# Editing a minibinder against a MarR family regulator

The target is a DNA-binding MarR family transcriptional regulator from Thermoactinomycetaceae, possibly one domain of it.

Target sequence: MSDSDLVSLLSTSFQTLIDKLHERLSELGFHDIRPVHGYMIKYIALHDGATGIELADHLGITKQAVSKIVDYLEENDYIQRKPHPTDKRGKIVVLTERGRIVMEAKENILNEIEQHLIDNIGAKRLQMIKDDLASVIRKT

Starting binder: MSKRILYINALIAINYLRNQIEAYKDEDSPEAKEYVEKLTKIIDKLKDLIKDKDFDSDELFDLIEEGYDIIDEFNDQ

A model of the two together, with the target as the first chain:
């Protein structure tokens, strides 16, 4: 059966890339972090910290569920809780050095994967694919 | 919004569980057979839950975590 239709190609590509990313992170010693936890860490990195409410809204789960993830990631030294800079009763979650290192490692691995694609099909063609996919997503 | 992130992560989890099932499906040990059965049940539950566009986000998240817990417990031996 042909797996060359667009949906199958996108699905297989996604699975292949996710498997490669996970394998490379595990080789570097980052096997105590799950993909859904990675979305939380990415949010914290992009916003230079986040409250529990912001994380809960981002992930679509309760603040209590967020607290459990934060406890796990803090125990494993990926994040830490600090007093909120402008609300003395609030707390903000920030990345530790290890949290920044794992995000840097993830970014480097993704860049290596992209460079491999560039080597195979060229930078211009890859950019066109990215632009077209972004256009389709924005219209839906 | 947030349901889109959880939906994507459910697909990622299904992929991981399938990879684990594929790796152990032919092993004869009772431990491997139980492992494959547990993972298969989680995949079935994940697929059923995400069929409903109004799936319960906390339930989906908990099920994703359960799948990874099973993987971690098996590999931690």
């Amino acid at each position: 059966m042909s797996d060359s239709d667009l949906v199958s190609l996108l699905s297989t590509s996604f699975q292949t890339l996710i498997d490669k990313l996970h394998e490379r992170l595990s080789e570097l010693g980052f096997h105590d972090i799950r993909p859904v936890h990675g979305y939380m860490i990415k949010y914290i990195a992009l916003h230079d910290g986040a409250t529990g409410i912001e994380l809960a809204d981002h992930l679509g789960i309760t603040k209590q569920a967020v607290s459990k993830i934060v406890d796990y990631l803090e125990e494993n030294d990926y994040i830490q809780r600090k007093p909120h800079p402008t609300d003395k009763r609030g707390k903000i979650v920030v990345l530790t050095e290890r949290g920044r290192i794992v995000m840097e490692a993830k970014e480097n691995i993704l860049n290596e994967i992209e460079q491999h694609l560039i080597d195979n099909i060229g930078a211009k063609r890859l950019q066109m694919i990215k632009d077209d996919l972004a256009s389709v997503i924005r219209k839906t | 919004m947030s349901k889109r992130i959880l939906y994507i992560n459910a697909l990622i989890a299904i992929n991981y569980l399938r990879n684990q099932i594929e790796a152990y499906k032919d092993e004869d040990s009772p431990e491997a057979k139980e492992y494959v059965e547990k993972l298969t049940k989680i995949i079935d539950k994940l697929k059923d839950l995400i069929k409903d566009k109004d799936f319960d986000s906390d339930e989906l998240f908990d099920l994703i975590e359960e799948g990874y817990d099973i993987i971690d417990e098996f590999n931690d031996q």

Every structure and binding effect described here was computed, and none was measured.

## Step 1: N9→Y and E65→I

Binder N9, in helix 1, hydrogen-bonded to the backbone of target V36 and packed against V36 and Y39. Binder E65, in helix 3, formed a salt bridge with target R34 and a hydrogen bond with H37. Replacing both was predicted to weaken binding greatly, and the starting design remained the parent sequence. No reliable complex emerged. Either the bulky ring or the lost charge could have been responsible.

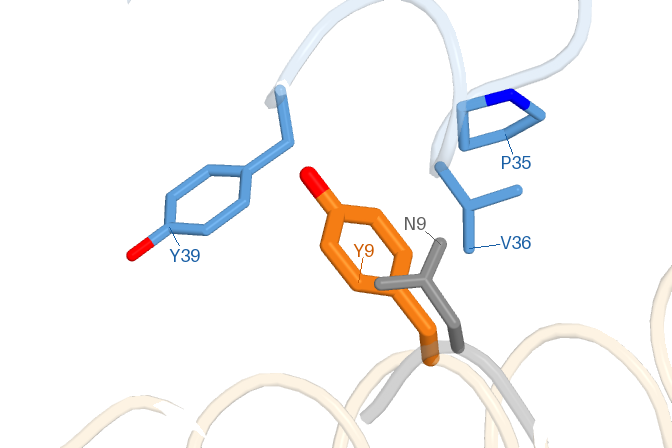
N9→Y beside target P35, V36 and Y39, with the old side chain gray, the new one orange and target residues blue. Here and below, any dashes link polar atoms that lie close in one sampled model; the text follows the consensus of the predictions, so the two can differ.

## Step 2: M1→S and F61→N

Binder M1 sat in the N-terminal loop without lasting target contact, while F61, in helix 3, rested against target V36, I61, A65 and I69. The variant ranked higher and became the parent sequence.

S1 also made no lasting contact, and N61 touched only target I61. Binder I12 and I64 picked up target V36, and binder D58 gained a hydrogen bond to target T62. Packing was lost between binder S2, N9 and I12 and target L59, Y39 and I18, respectively. Removing the ring may have let the helices settle differently, but neither edit was tested alone.

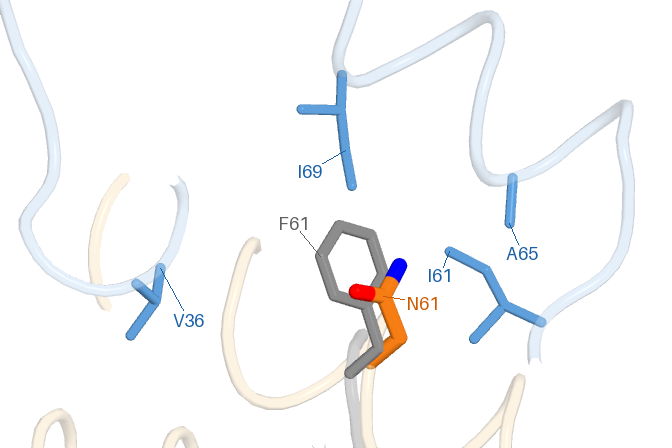
F61→N with target V36, I61, A65 and I69.

## Step 3: E65→D and D72→N

Both helix 3 acids formed salt bridges with target R34. Binder E65 also hydrogen-bonded to and packed against target H37, and binder D72 hydrogen-bonded to target Y72. This pair ranked far lower and was dropped. The binder had no dependable placement, perhaps because shortening one acid and neutralizing the other loosened its hold on the arginine.

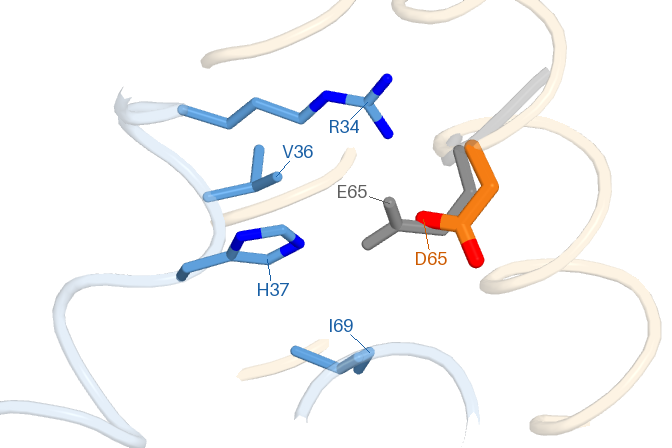
E65→D, overlaid on the earlier pose, with target R34, V36, H37 and I69.

## Step 4: E65→L

Here the binder glutamate that engaged target R34 and H37 was changed alone. Predicted binding weakened sharply, so the parent sequence stayed. The docking was too uncertain to read new contacts. Leucine can form neither a salt bridge nor a side-chain hydrogen bond, which probably explains the loss.

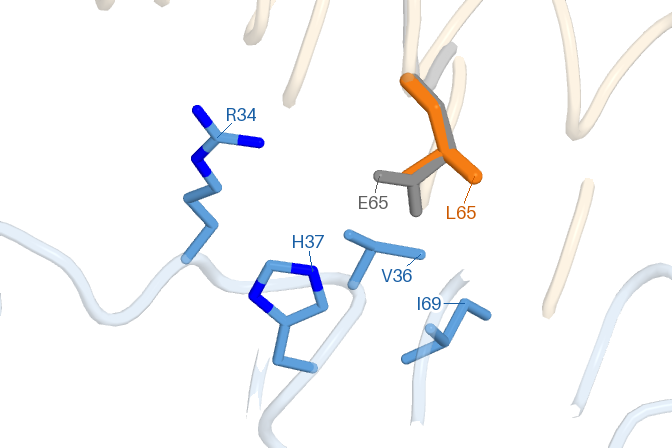
E65→L with target R34, V36, H37 and I69.

## Step 5: D72→M

Binder D72, the partner of target R34 and Y72, became methionine. The design ranked much worse and was set aside, with no credible bound arrangement. A flexible, nonpolar side chain apparently could not stand in for a carboxylate beside the arginine and the tyrosine hydroxyl.

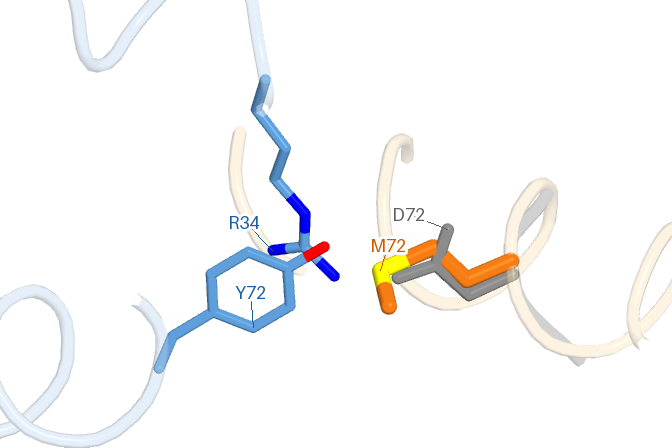
D72→M, overlaid on the earlier pose, with target R34 and Y72.

## Step 6: Y68→V

Binder Y68, in helix 3, lay against target R34, P35 and V36. Valine was predicted to weaken binding severely and was not kept. No trustworthy pose resulted. Valine is probably too short to cover the surface that the ring spanned, and its branching also suits a helix less well.

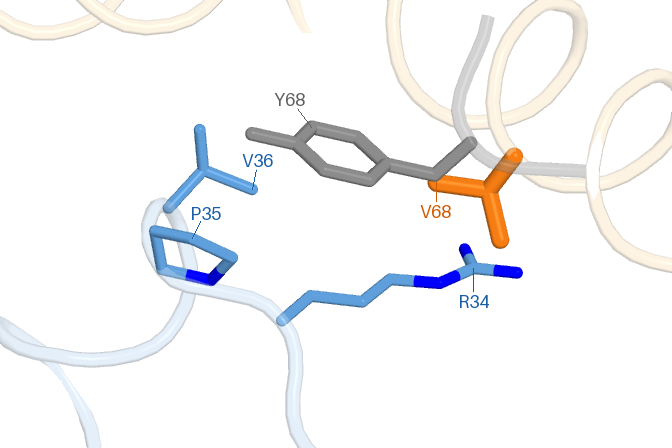
Y68→V, overlaid on the earlier pose, with target R34, P35 and V36.

## Step 7: E65→D and E73→D

Two helix 3 glutamates were each shortened by one carbon. Binder E65 contacted target R34 and H37, whereas E73 had no regular partner on the target. The result ranked far below the parent sequence and was discarded.

Its placement was unresolved. Because both charges survived, reach at position 65 is a plausible explanation, although aspartate's lower helix propensity could have mattered at either site.

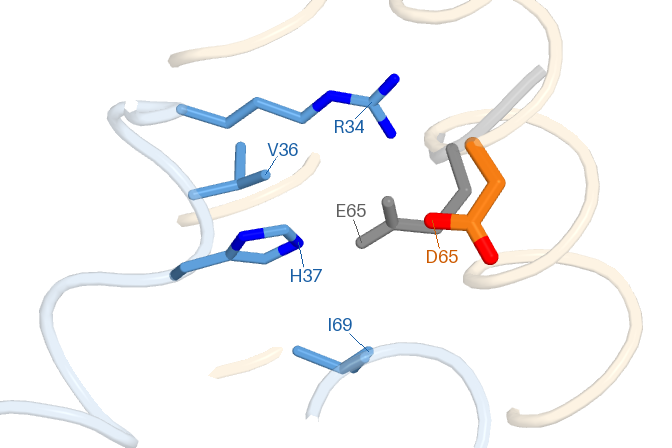
E65→D, overlaid on the earlier pose, with target R34, V36, H37 and I69.

## Step 8: S2→L and N15→L

Binder S2, in the N-terminal loop, only grazed target L59 and G60. Binder N15, in helix 1, packed against target Q15 and hydrogen-bonded to D19. With two leucines, predicted binding was much weaker, and the parent sequence stood. The complex was poorly defined. Leaving the target aspartate facing a nonpolar group may have been costly, but the edits were not separated.

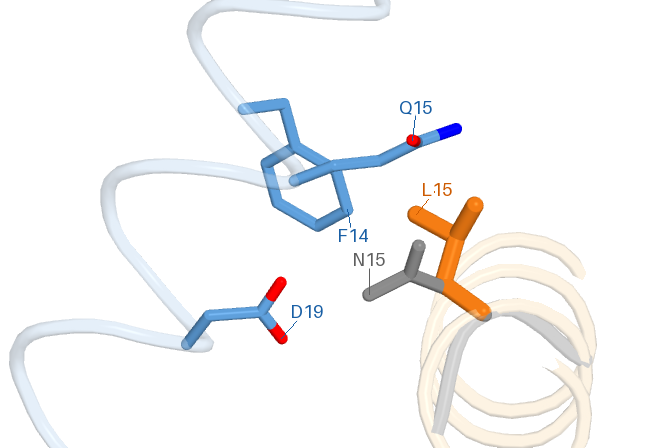
N15→L, overlaid on the earlier pose, with target F14, Q15 and D19.

## Step 9: Y16→A and E65→Q

Binder Y16, in helix 1, leaned on target P35, and binder E65 still engaged target R34 and H37. This combination ranked far worse and went no further. No convincing pose was found. Glutamine keeps glutamate's length without its charge, while alanine removes the ring, so lost electrostatics, lost packing or both could account for it.

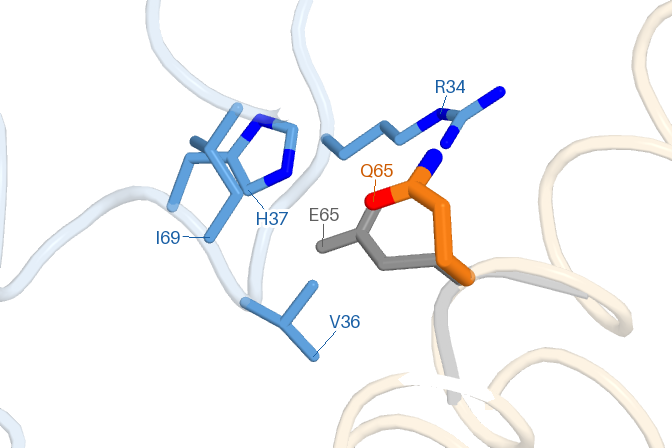
E65→Q, overlaid on the earlier pose, with target R34, V36, H37 and I69.

## Step 10: I8→V and D58→L

Binder I8, in helix 1, touched target F14 and Y39. Binder D58, in helix 3, packed on target T62 and hydrogen-bonded to both its backbone and side chain. The edits were predicted to weaken binding substantially and were rejected. The binder's position was uncertain. Leucine cannot reproduce those hydrogen bonds, though the smaller valine may also have contributed.

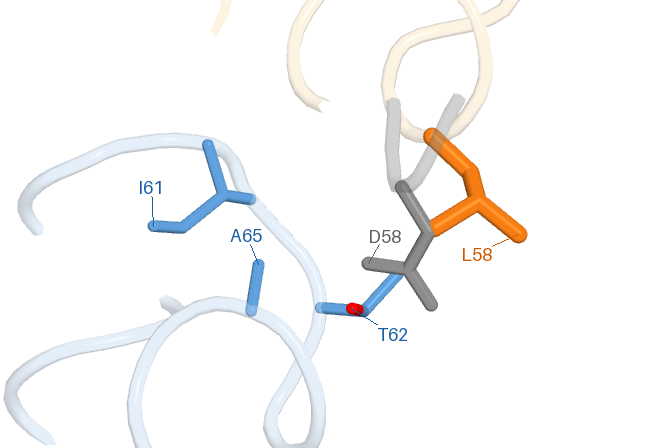
D58→L with target I61, T62 and A65.

## Step 11: N9→S

Binder N9 still packed against target V36 and hydrogen-bonded to its backbone. Serine ranked much lower, leaving the parent sequence unchanged. No bound geometry could be trusted. Although polar, serine may be too small to reach the backbone or fill the space beside the valine.

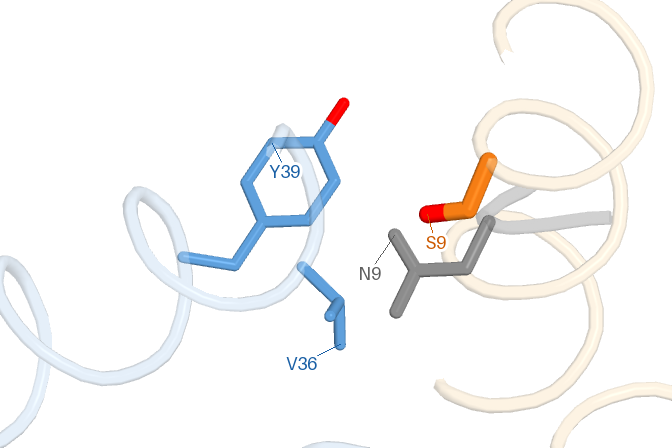
N9→S with target V36 and Y39.

## Step 12: L6→M

Binder L6, in helix 1, packed against target I61. Methionine was predicted to strengthen binding, and this variant became the parent sequence.

M6 touched the same isoleucine, while binder S57 lost its hydrogen bond to the backbone of target G60. These contacts do not explain the gain. An unbranched, more flexible side chain might simply fit the spot better.

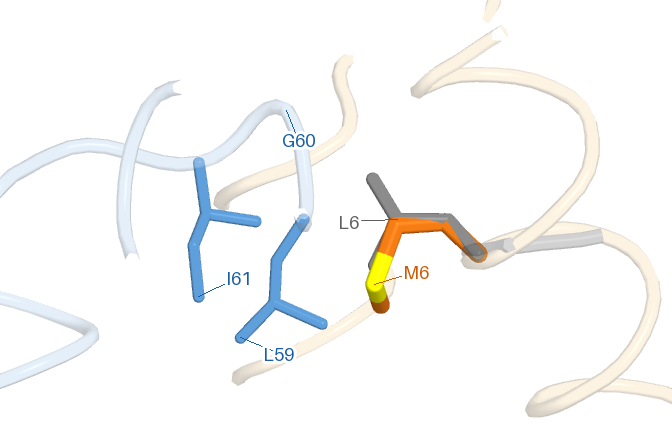
L6→M with target L59, G60 and I61.

## Step 13: N9→Q and E65→L

Binder N9 held target V36 through packing and a backbone hydrogen bond, and binder E65 held target R34 and H37. The double edit ranked far worse and was not carried forward.

Q9 preserved both interactions, but L65 merely brushed target V36, H37 and I69. Binder I12 and Y16 gained packing on target P35 and H22, respectively, and binder S57 regained its bond to target G60. Binder I8 lost target F14 and Y39, and the backbone of binder L11 lost a hydrogen bond to target Q15. Given step 4, removing the glutamate was the likelier cause.

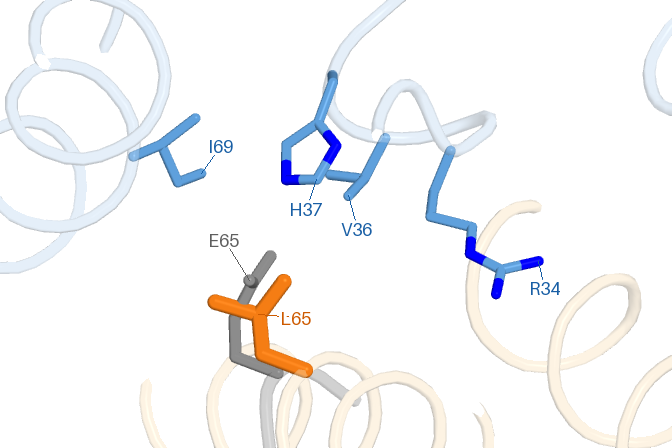
E65→L with target R34, V36, H37 and I69.

## Step 14: D69→I

Binder D69, in helix 3, supplied another salt bridge to target R34. Isoleucine brought a large drop in predicted binding, and the parent sequence was retained. The variant had no well-defined pose, suggesting that the neighboring acids could not make up for this one.

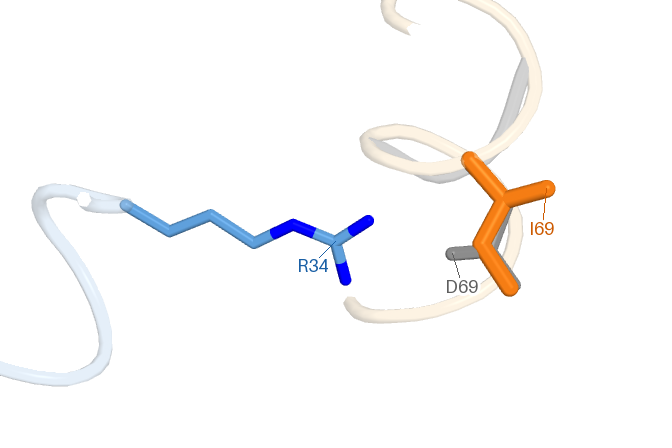
D69→I, overlaid on the earlier pose, with target R34.

## Step 15: I8→M and D72→M

Binder I8 contacted target F14 and Y39, while binder D72 bonded to target R34 and Y72. The two methionines ranked much lower and were abandoned. No reliable complex was obtained. D72→M had done similar damage alone in step 5, so this says little about position 8.

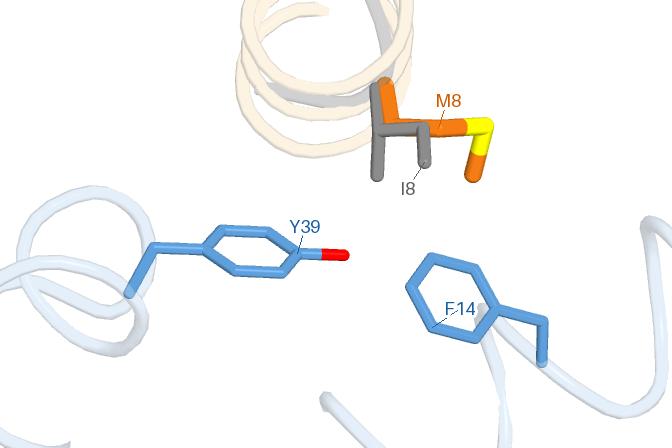
I8→M, overlaid on the earlier pose, with target F14 and Y39.

## Step 16: N9→L

Binder N9, with its packing and backbone hydrogen bond to target V36, was replaced by a nonpolar residue of similar size. The design ranked better and became the parent sequence.

L9 gave up the hydrogen bond but packed against target P35, V36 and Y39. Binder I12 gained target I18 and P35, and binder Y16 gained target H22. As in step 13, the contacts of binder I8 with target F14 and Y39, and of binder L11 with target Q15, disappeared. Filling this largely hydrophobic patch was probably worth more than the hydrogen bond, which also fits the result for the smaller serine. Tyrosine and glutamine were tried only alongside E65 edits, so they cannot be judged separately.

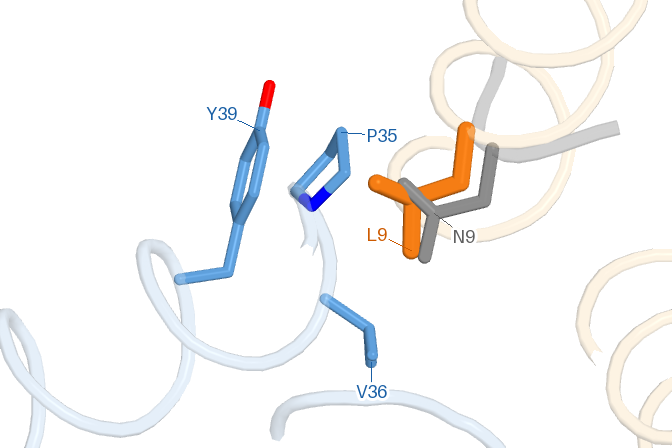
N9→L with target P35, V36 and Y39.

## The final design

The best design came from step 16 and carried M1→S, L6→M, N9→L and F61→N. It ranked far higher than the start, with a confidently predicted interface.

Final binder: SSKRIMYILALIAINYLRNQIEAYKDEDSPEAKEYVEKLTKIIDKLKDLIKDKDFDSDELNDLIEEGYDIIDEFNDQ

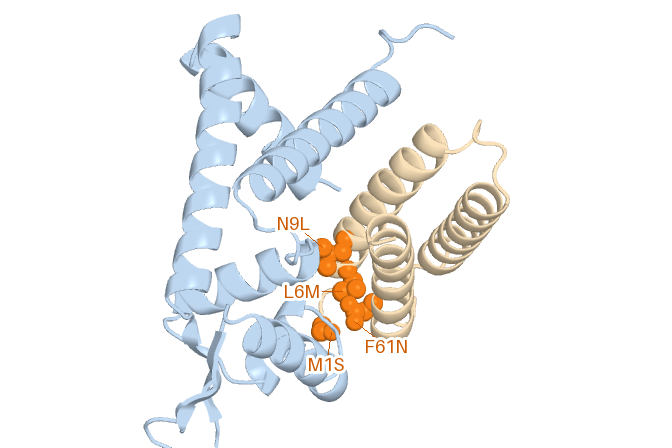
The whole final complex, with the target pale blue, the binder pale orange and side chains that differ from the start as orange spheres.

## What this target wants from a binder

Along binder helix 1, the predictions favor hydrophobic packing: I5 on target Y39 and H58, M6 on I61, L9 on P35, V36 and Y39, and I12 on F14, I18 and P35. Binder Y16 added a ring against target I18 and H22, while binder N15 and N19 hydrogen-bonded to target D19. Of these, only positions 6 and 9 were edited alone, with methionine and leucine preferred.

Along helix 3, the predictions favor acids around target R34. Binder D69 and D72 formed the final salt bridges, and binder Y68 covered target R34 and P35. Binder E65 was not among the final contacts, yet every variant that replaced it ranked far lower, so glutamate remains the safer choice. Binder S57 and D58 supplied hydrogen bonds to target G60 and T62, and a large aromatic at binder position 61 appeared dispensable.

The predictions argue most clearly against nonpolar replacements at binder positions 65, 69 and 72, and against small side chains such as serine at 9 or valine at 68.